A minibinder against the flavodoxin-like domain of human NADPH-dependent diflavin oxidoreductase 1

The target domain has the sequence: LLVLFGSQTGTAQDVSERLGREARRRRLGCRVQALDSYPVVNLINEPLVIFVCATTGQGDPPDNMKNFWRFIFRKNLPSTALCQMDFAVLGLGDSSYAKFNFVAKKLHRRLLQLGGSALLPVCLGDDQHELGPDAAVDPWLRDLW

The starting binder, 94 residues in three helices, has the sequence: MKKKKNKKKVKKIMKQIEELIYNLREVLEELEKRGDKYKSAQRITISAIWGLAKIADELENGKAAEDEEYLKAAEKFIKKAQKLLKELRKILKQ

The two are predicted to dock like this:
């Protein structure tokens, strides 16, 4: 299991580390890493990846996934590149913004375009929720397991 | 002078990458039509395309274009990809 995150304020990193602890508690090997710290050329060989990404207020990716973002949306990548990957995308955003979870939504669609298989619909965590993003994240993680 | 020399080299490398990716994508489509018998060749071709795309990304968006060691590594990778393309075309003629 590989967890790759993009985090601006640390929330996505915290969620990713929680995933790592939960995976290890279930005796699953797990690596947790920032997206721009991961060598993207190796991604085609990863069988199971969870992406945890925040969207900034302008709909942009966090700073620690900008290089990944630029690369993965290159038009000349073959549509079968990720055919061996099962993935899930967990988004963290704020519904008071027009571009709510744009990064997570676009990434989920792009991974499908590159041949990946989605395990779950994209999770749309919301800072504006009365209980915060956990309202969407907690049931989604339960389904992931 | 040094900057102008690197700019010309980067332009050549980028053109070579564009041609290689185009040709490797065509080869990949043919390998996919031939099915799982050629799965290893399909994976190697995808890996080459991703490596070339990464080089192009680094040259377009960073200080890599001014790094002569990176440019040498890029040229080496391009030569490997050119050899791979020739080998794949031989396989497709069979």
């Amino acid at each position: 299991l590989l967890v790759l995150f993009g985090s601006q304020t640390g929330t996505a990193q915290d969620v990713s580390e929680r995933l790592g602890r939960e995976a290890r508690r279930r005796r699953l090997g797990c690596r947790v890493q920032a997206l721009d710290s991961y060598p993207v050329v190796n991604l085609i060989n990863e069988p199971l990846v969870i992406f945890v990404c925040a969207t900034t207020g302008q709909g942009d990716p966090p700073d620690n996934m900008k290089n990944f973002w630029r690369f993965i949306f290159r038009k000349n990548l073959p549509s079968t590149a990720l055919c061996q990957m099962d993935f899930a995308v967990l988004g963290l955003g704020d519904s008071s913004y027009a571009k709510f979870n744009f990064v997570a939504k676009k990434l989920h669609r792009r991974l499908l375009q590159l041949g990946g298989s989605a395990l779950l619909p994209v999770c749309l965590g919301d800072d504006q929720h009365e209980l915060g993003p956990d309202a969407a994240v907690d049931p989604w993680l339960r389904d992931l397991w | 002078m040094k900057k102008k020399k690197n700019k010309k080299k980067v332009k050549k490398i980028m053109k070579q990458i564009e041609e290689l990716i185009y040709n490797l994508r065509e080869v990949l489509e043919e390998l996919e039509k031939r099915g799982d018998k050629y799965k290893s060749a399909q994976r190697i071709t995808i890996s080459a395309i991703w490596g070339l795309a990464k080089i192009a990304d680094e040259l377009e968006n960073g200080k890599a274009a001014e790094d002569e060691e990176y440019l040498k590594a890029a040229e080496k990778f391009i030569k490997k990809a050119q050899k791979l393309l020739k080998e794949l075309r031989k396989i497709l003629k069979q």

The target site has a hydrophobic center, including Val40, Ile44, Phe71, Leu77 and Pro78, bordered by basic Arg70 and Arg74 and polar Asn76, Thr80 and Gln84. The binder's second helix sets Trp50 into this center, while its first follows the loop around target Pro78. Binder Asp57 and Glu60 pair with the target arginines. All structures and binding outcomes here are computed, not measured.

Mutations always refer to the binder, and each variant is made from the baseline, the best design so far.

In the S47A/K76R/K80E variant, predicted recognition of the target is about equal to that of the starting design. Binder residue 47 only grazes target Ile44 as either serine or alanine, so its hydroxyl seems dispensable. The other mutations lie on the third helix, with no lasting target contact. None is kept.

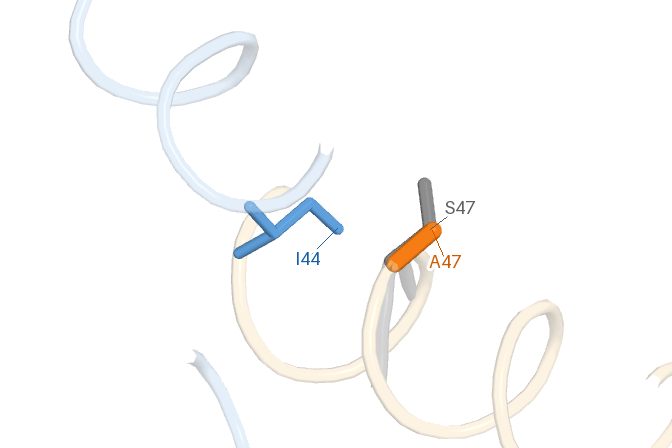
S47A beside target Ile44, with the old side chain in gray, the new one in orange and the target in blue. The close-ups each come from a single predicted structure, whose polar contacts are dashed; the description keeps to bonds found in a majority of the models.

Predicted binding after I21Y/A56D/D57K is worse than that of the baseline, which stands. Binder Tyr21 still rests on target Asn76, and Asp56 gains a salt bridge to target Arg74. Lys57, however, gives up the aspartate's bridges to target Arg70 and Arg74 and puts a positive charge against both. That reversal is a plausible cause, though it is not tested alone.

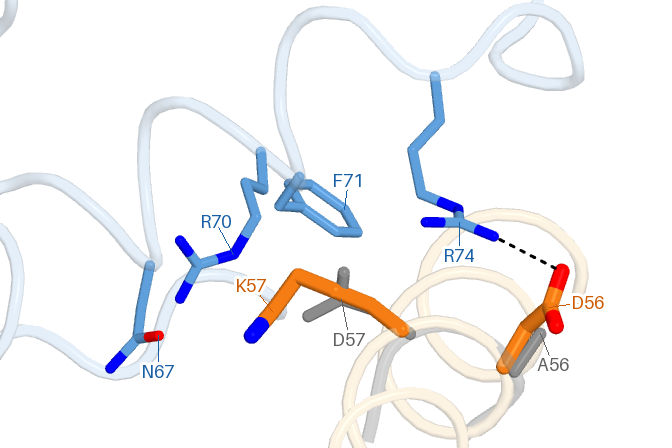
D57K and A56D with target Asn67, Arg70, Phe71 and Arg74.

The E32T/R43Q/S47E variant looks, in the model, like neither a better nor a worse binder than the baseline. Binder Thr32 loses the hydrogen bond to target Thr80. Gln43 trades the arginine's bonds to the target backbone for bonds to target Asn45 and Gln84, and Glu47 leans on target Ile44. These polar contacts appear exchangeable, and the baseline is retained.

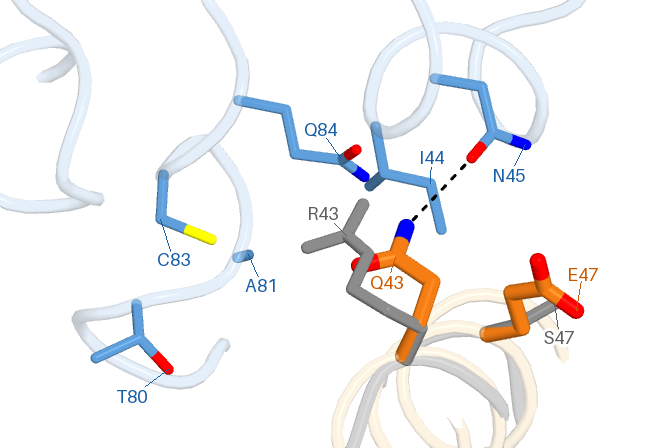
R43Q and S47E with target Ile44, Asn45, Ala81, Gln84 and their neighbors.

Put simply, I21L/L28Q/E60Y is predicted to make this binder stick less tightly. Binder Leu21 comes off target Asn76, and Gln28 offers a polar side chain to the nonpolar ring of target Pro78. Tyr60 forfeits the salt bridge to target Arg74, while binder Asp57 loses its bridge to target Arg70. Any of these could contribute, and the mutations are dropped.

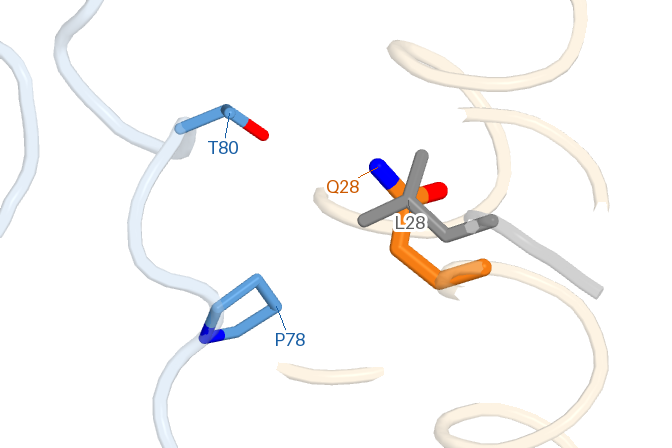
L28Q with target Pro78 and Thr80.

Against the target, M1G/Y22K/K63P/E68D makes for a better predicted binder. None of these positions has a lasting target contact before or after, so the contacts do not explain the gain. Proline at loop position 63 might stiffen the binder, but that is conjecture. This variant becomes the baseline.

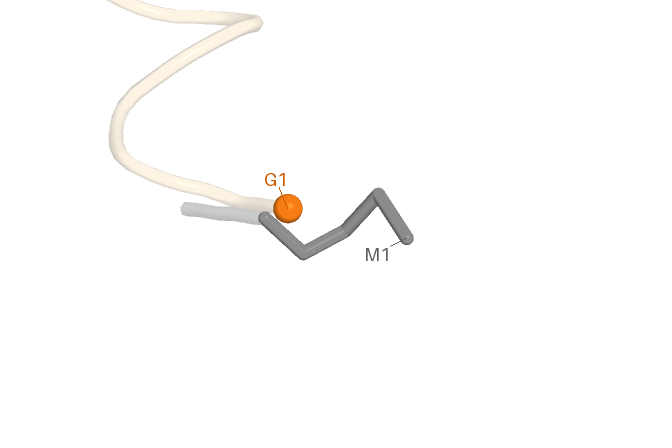
M1G, with no target residue near enough to be drawn.

With K2V/K33E/G51K, the binder is expected to rank alongside the baseline. Binder Lys51, on the second helix, reaches target Val41, which glycine scarcely meets, while Trp50 shifts toward that valine and away from target Leu43. Residues 2 and 33 stay off the interface. The rearrangement brings no evident benefit and is not kept.

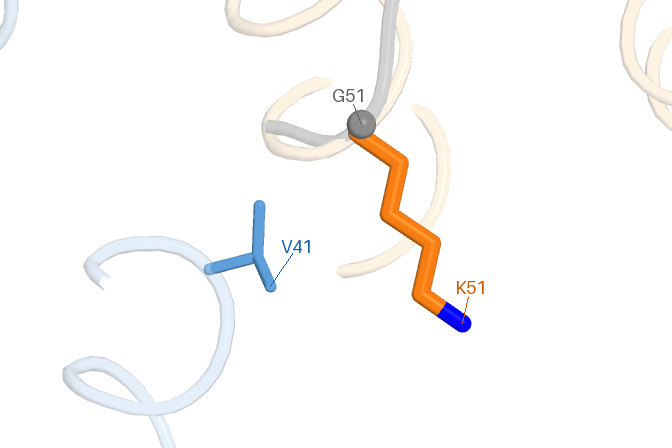
G51K with target Val41.

In the K9A/L31F/G51K variant, computed recognition is about equal to that of the baseline, which remains in place. Here binder Lys51 only brushes target Val41, suggesting a loose contact. Ala9 and Phe31, on the binder's first helix, do not engage the target.

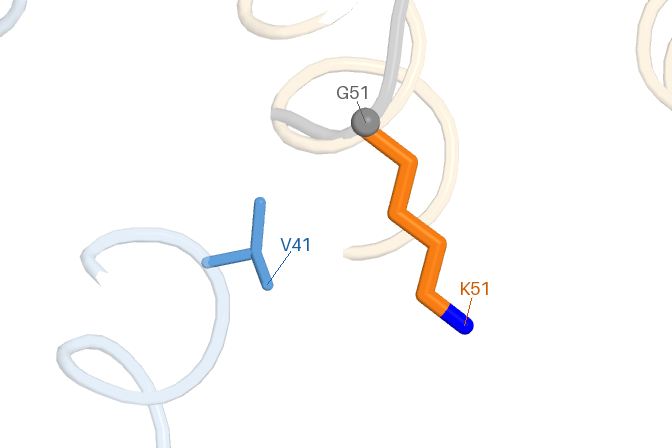
G51K beside target Val41.

Modelled binding after W50F/G51N/A56L is on par with that of the baseline. Binder Phe50 keeps the tryptophan's contacts with target Ile44, Phe71, Leu77 and Ala81, but exchanges Val40, Leu43, Ile72 and Leu82 for Val41 and Pro78. Binder Asn51 and Leu56 settle against target Val41 and Arg74, respectively. A smaller aromatic ring thus seems adequate, although its new neighbors may compensate. The baseline keeps tryptophan.

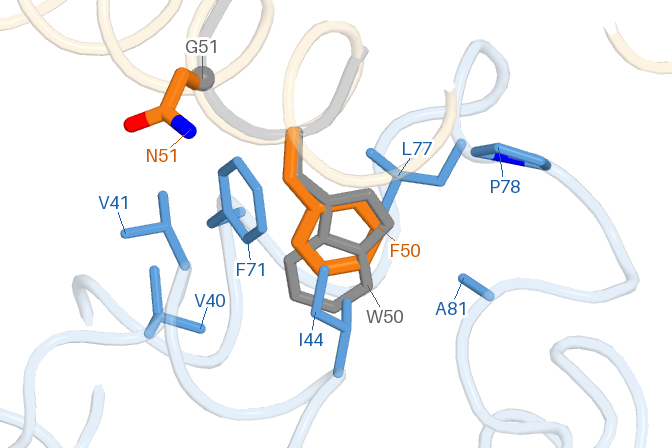
W50F and G51N with target Val40, Val41, Ile44, Phe71, Leu77, Pro78 and Ala81.

The K37P/S47A/A73G/K93A variant looks like neither a better nor a worse binder in the prediction. Binder Ala47 skims target Ile44 as serine does, and the other mutations lie outside the interface. Binder Trp50 shifts from target Leu43 toward Val41 with no apparent net cost. Nothing is carried forward.

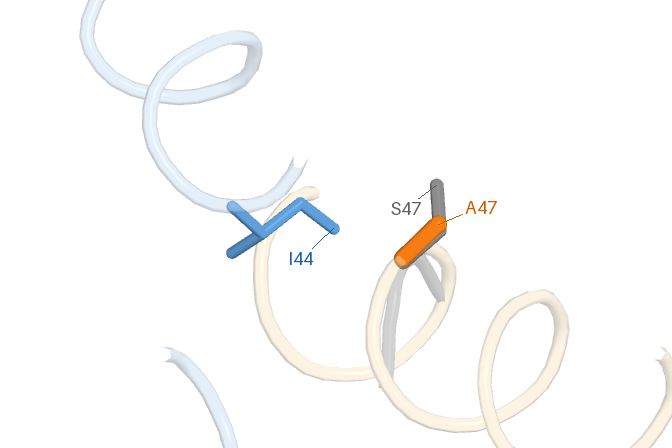
S47A with target Ile44.

Put simply, K39F/G51K/A81S is predicted to make the binder stick slightly more tightly. On the second helix, Phe39 lies against target Gln84, which lysine hardly reaches, and Lys51 rests on target Val41. Binder Ser81 has no lasting contact. A flat ring can cover a glutamine side chain well, and earlier variants with G51K are neutral, so Phe39 is a reasonable but unproven source of the gain. All three mutations enter the baseline.

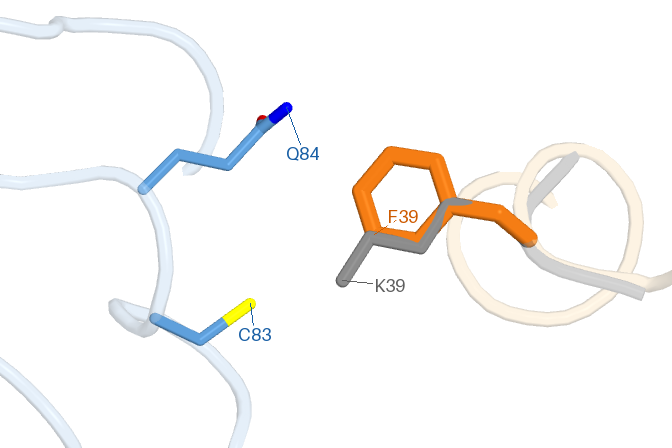
K39F with target Cys83 and Gln84.

Against the target, K2V/E29K/F39Y/S47A makes for an essentially unchanged binder in the model. Binder Tyr39 hydrogen-bonds to target Gln84 in place of the phenylalanine's packing, so either ring seems acceptable. Binder Lys51 slips off target Val41, Ala47 stays marginal, and residues 2 and 29 remain clear of the target. The baseline stands.

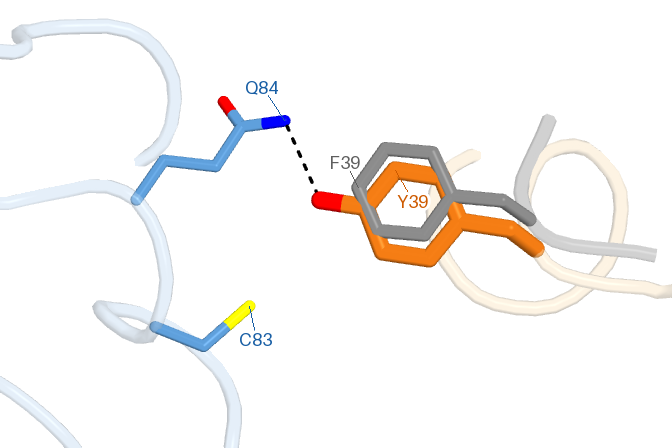
F39Y with target Cys83 and Gln84.

With E32L/K51Y/D57W, the binder is expected to rank far below the baseline. Binder Trp57 spreads over target Asn67, Arg70, Phe71 and Arg74 but cannot form the salt bridge to Arg70. Binder Tyr51 preserves the contact with target Val41. Leu32 loses the hydrogen bond to target Thr80, and along the same helix Arg25 and Leu28 release target Asn76 and Pro78. The lost charge pair and loosened first helix may both matter, and the variant is discarded.

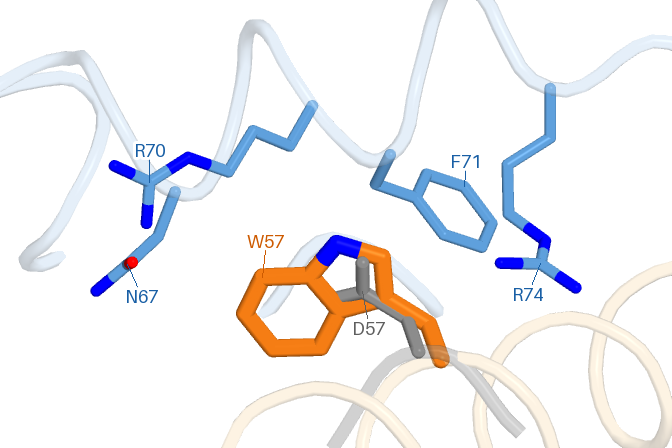
D57W with target Asn67, Arg70, Phe71 and Arg74.

In the V27A/S40R/S47A/E66R variant, predicted recognition about matches that of the baseline, which is retained. Neither new arginine finds a target partner, nor does binder Ala27, and Ala47 remains at the fringe of target Ile44. Binder Lys51 leaves target Val41 without evident penalty.

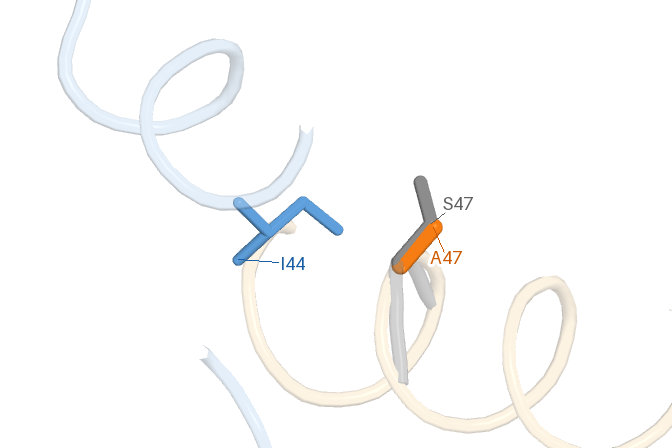
S47A next to target Ile44.

Predicted binding after K3S/K4P/M14L is better than that of the baseline. These first-helix positions do not engage the target, and the unchanged contacts offer no explanation. Serine and proline often suit the start of a helix, and leucine its body, so a steadier fold is one possibility. The mutations are carried forward.

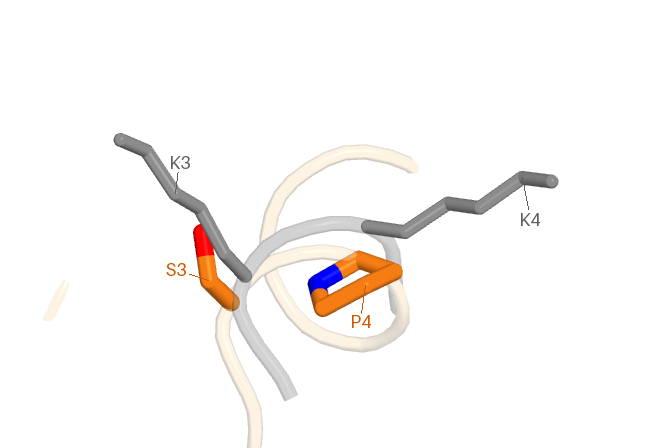
K3S and K4P, with no target residue near enough to be drawn.

The E32S/R43M/A53Y/K54I variant looks like a far worse binder than the baseline in the prediction. Binder Ser32 and Met43 give up hydrogen bonds, while Ile54 retains the lysine's contacts with target Val40, Val41 and Phe71. Where binder Ala53 meets only target Phe71, tyrosine also extends to target Arg74, Asn76 and Leu77. Binder Ile21, Leu28 and Ile46 lose their hold on target Asn76, Pro78 and Ile44, respectively. Since positions 32 and 43 tolerate other replacements, the bulky tyrosine may be wedging the surfaces apart, though no variant isolates it. The mutations are dropped.

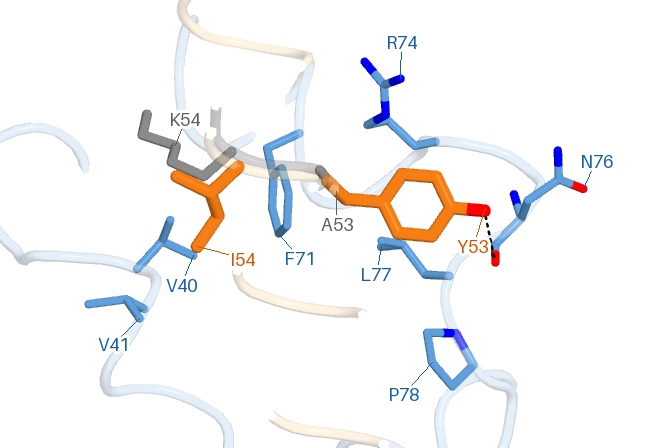
A53Y and K54I with target Val40, Val41, Phe71, Arg74, Asn76, Leu77 and Pro78.

The best design overall carries M1G/K3S/K4P/M14L/Y22K/K39F/G51K/K63P/E68D/A81S. It is predicted to be a far better binder than the starting design, with moderate confidence in its modelled interface.

Its sequence is: GKSPKNKKKVKKILKQIEELIKNLREVLEELEKRGDKYFSAQRITISAIWKLAKIADELENGPAAEDDEYLKAAEKFIKKSQKLLKELRKILKQ

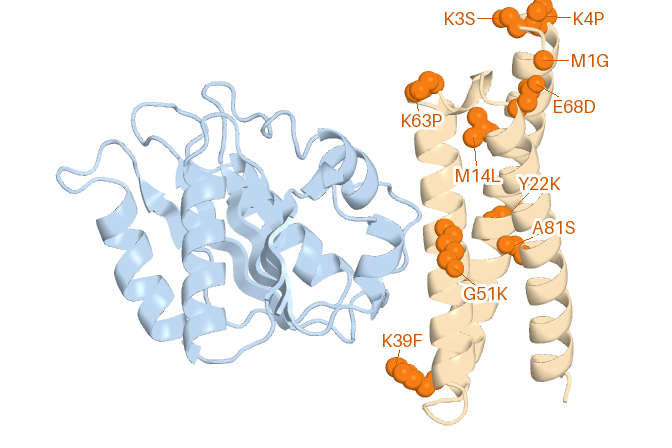
The final complex, with the target in pale blue, the binder in pale orange and side chains that differ from the start as orange spheres.

The predictions favor a binder with an aromatic residue at position 50, tryptophan or possibly phenylalanine, in the target's hydrophobic center, supported by binder Ile46, Ile49 and a small Ala53. They favor acidic residues at 57 and 60 facing target Arg70 and Arg74, and every variant that loses the bridge to Arg70 fares worse. Binder Ile21, Arg25 and Leu28 are best left seated on the target loop from Asn76 to Pro78, since both of the largest predicted declines separate Leu28 from that proline. An aromatic residue at 39, against target Gln84, may add a little, whereas binder positions 32, 43, 47 and 51 allow some variety.

The changes to avoid, each inferred from combined mutations, are a positive or bulky residue at 57, a large ring at 53, a polar residue at 28 and loss of the acid at 60. The clearest predicted gains come from leaving this interface largely intact and changing binder residues that lie outside it.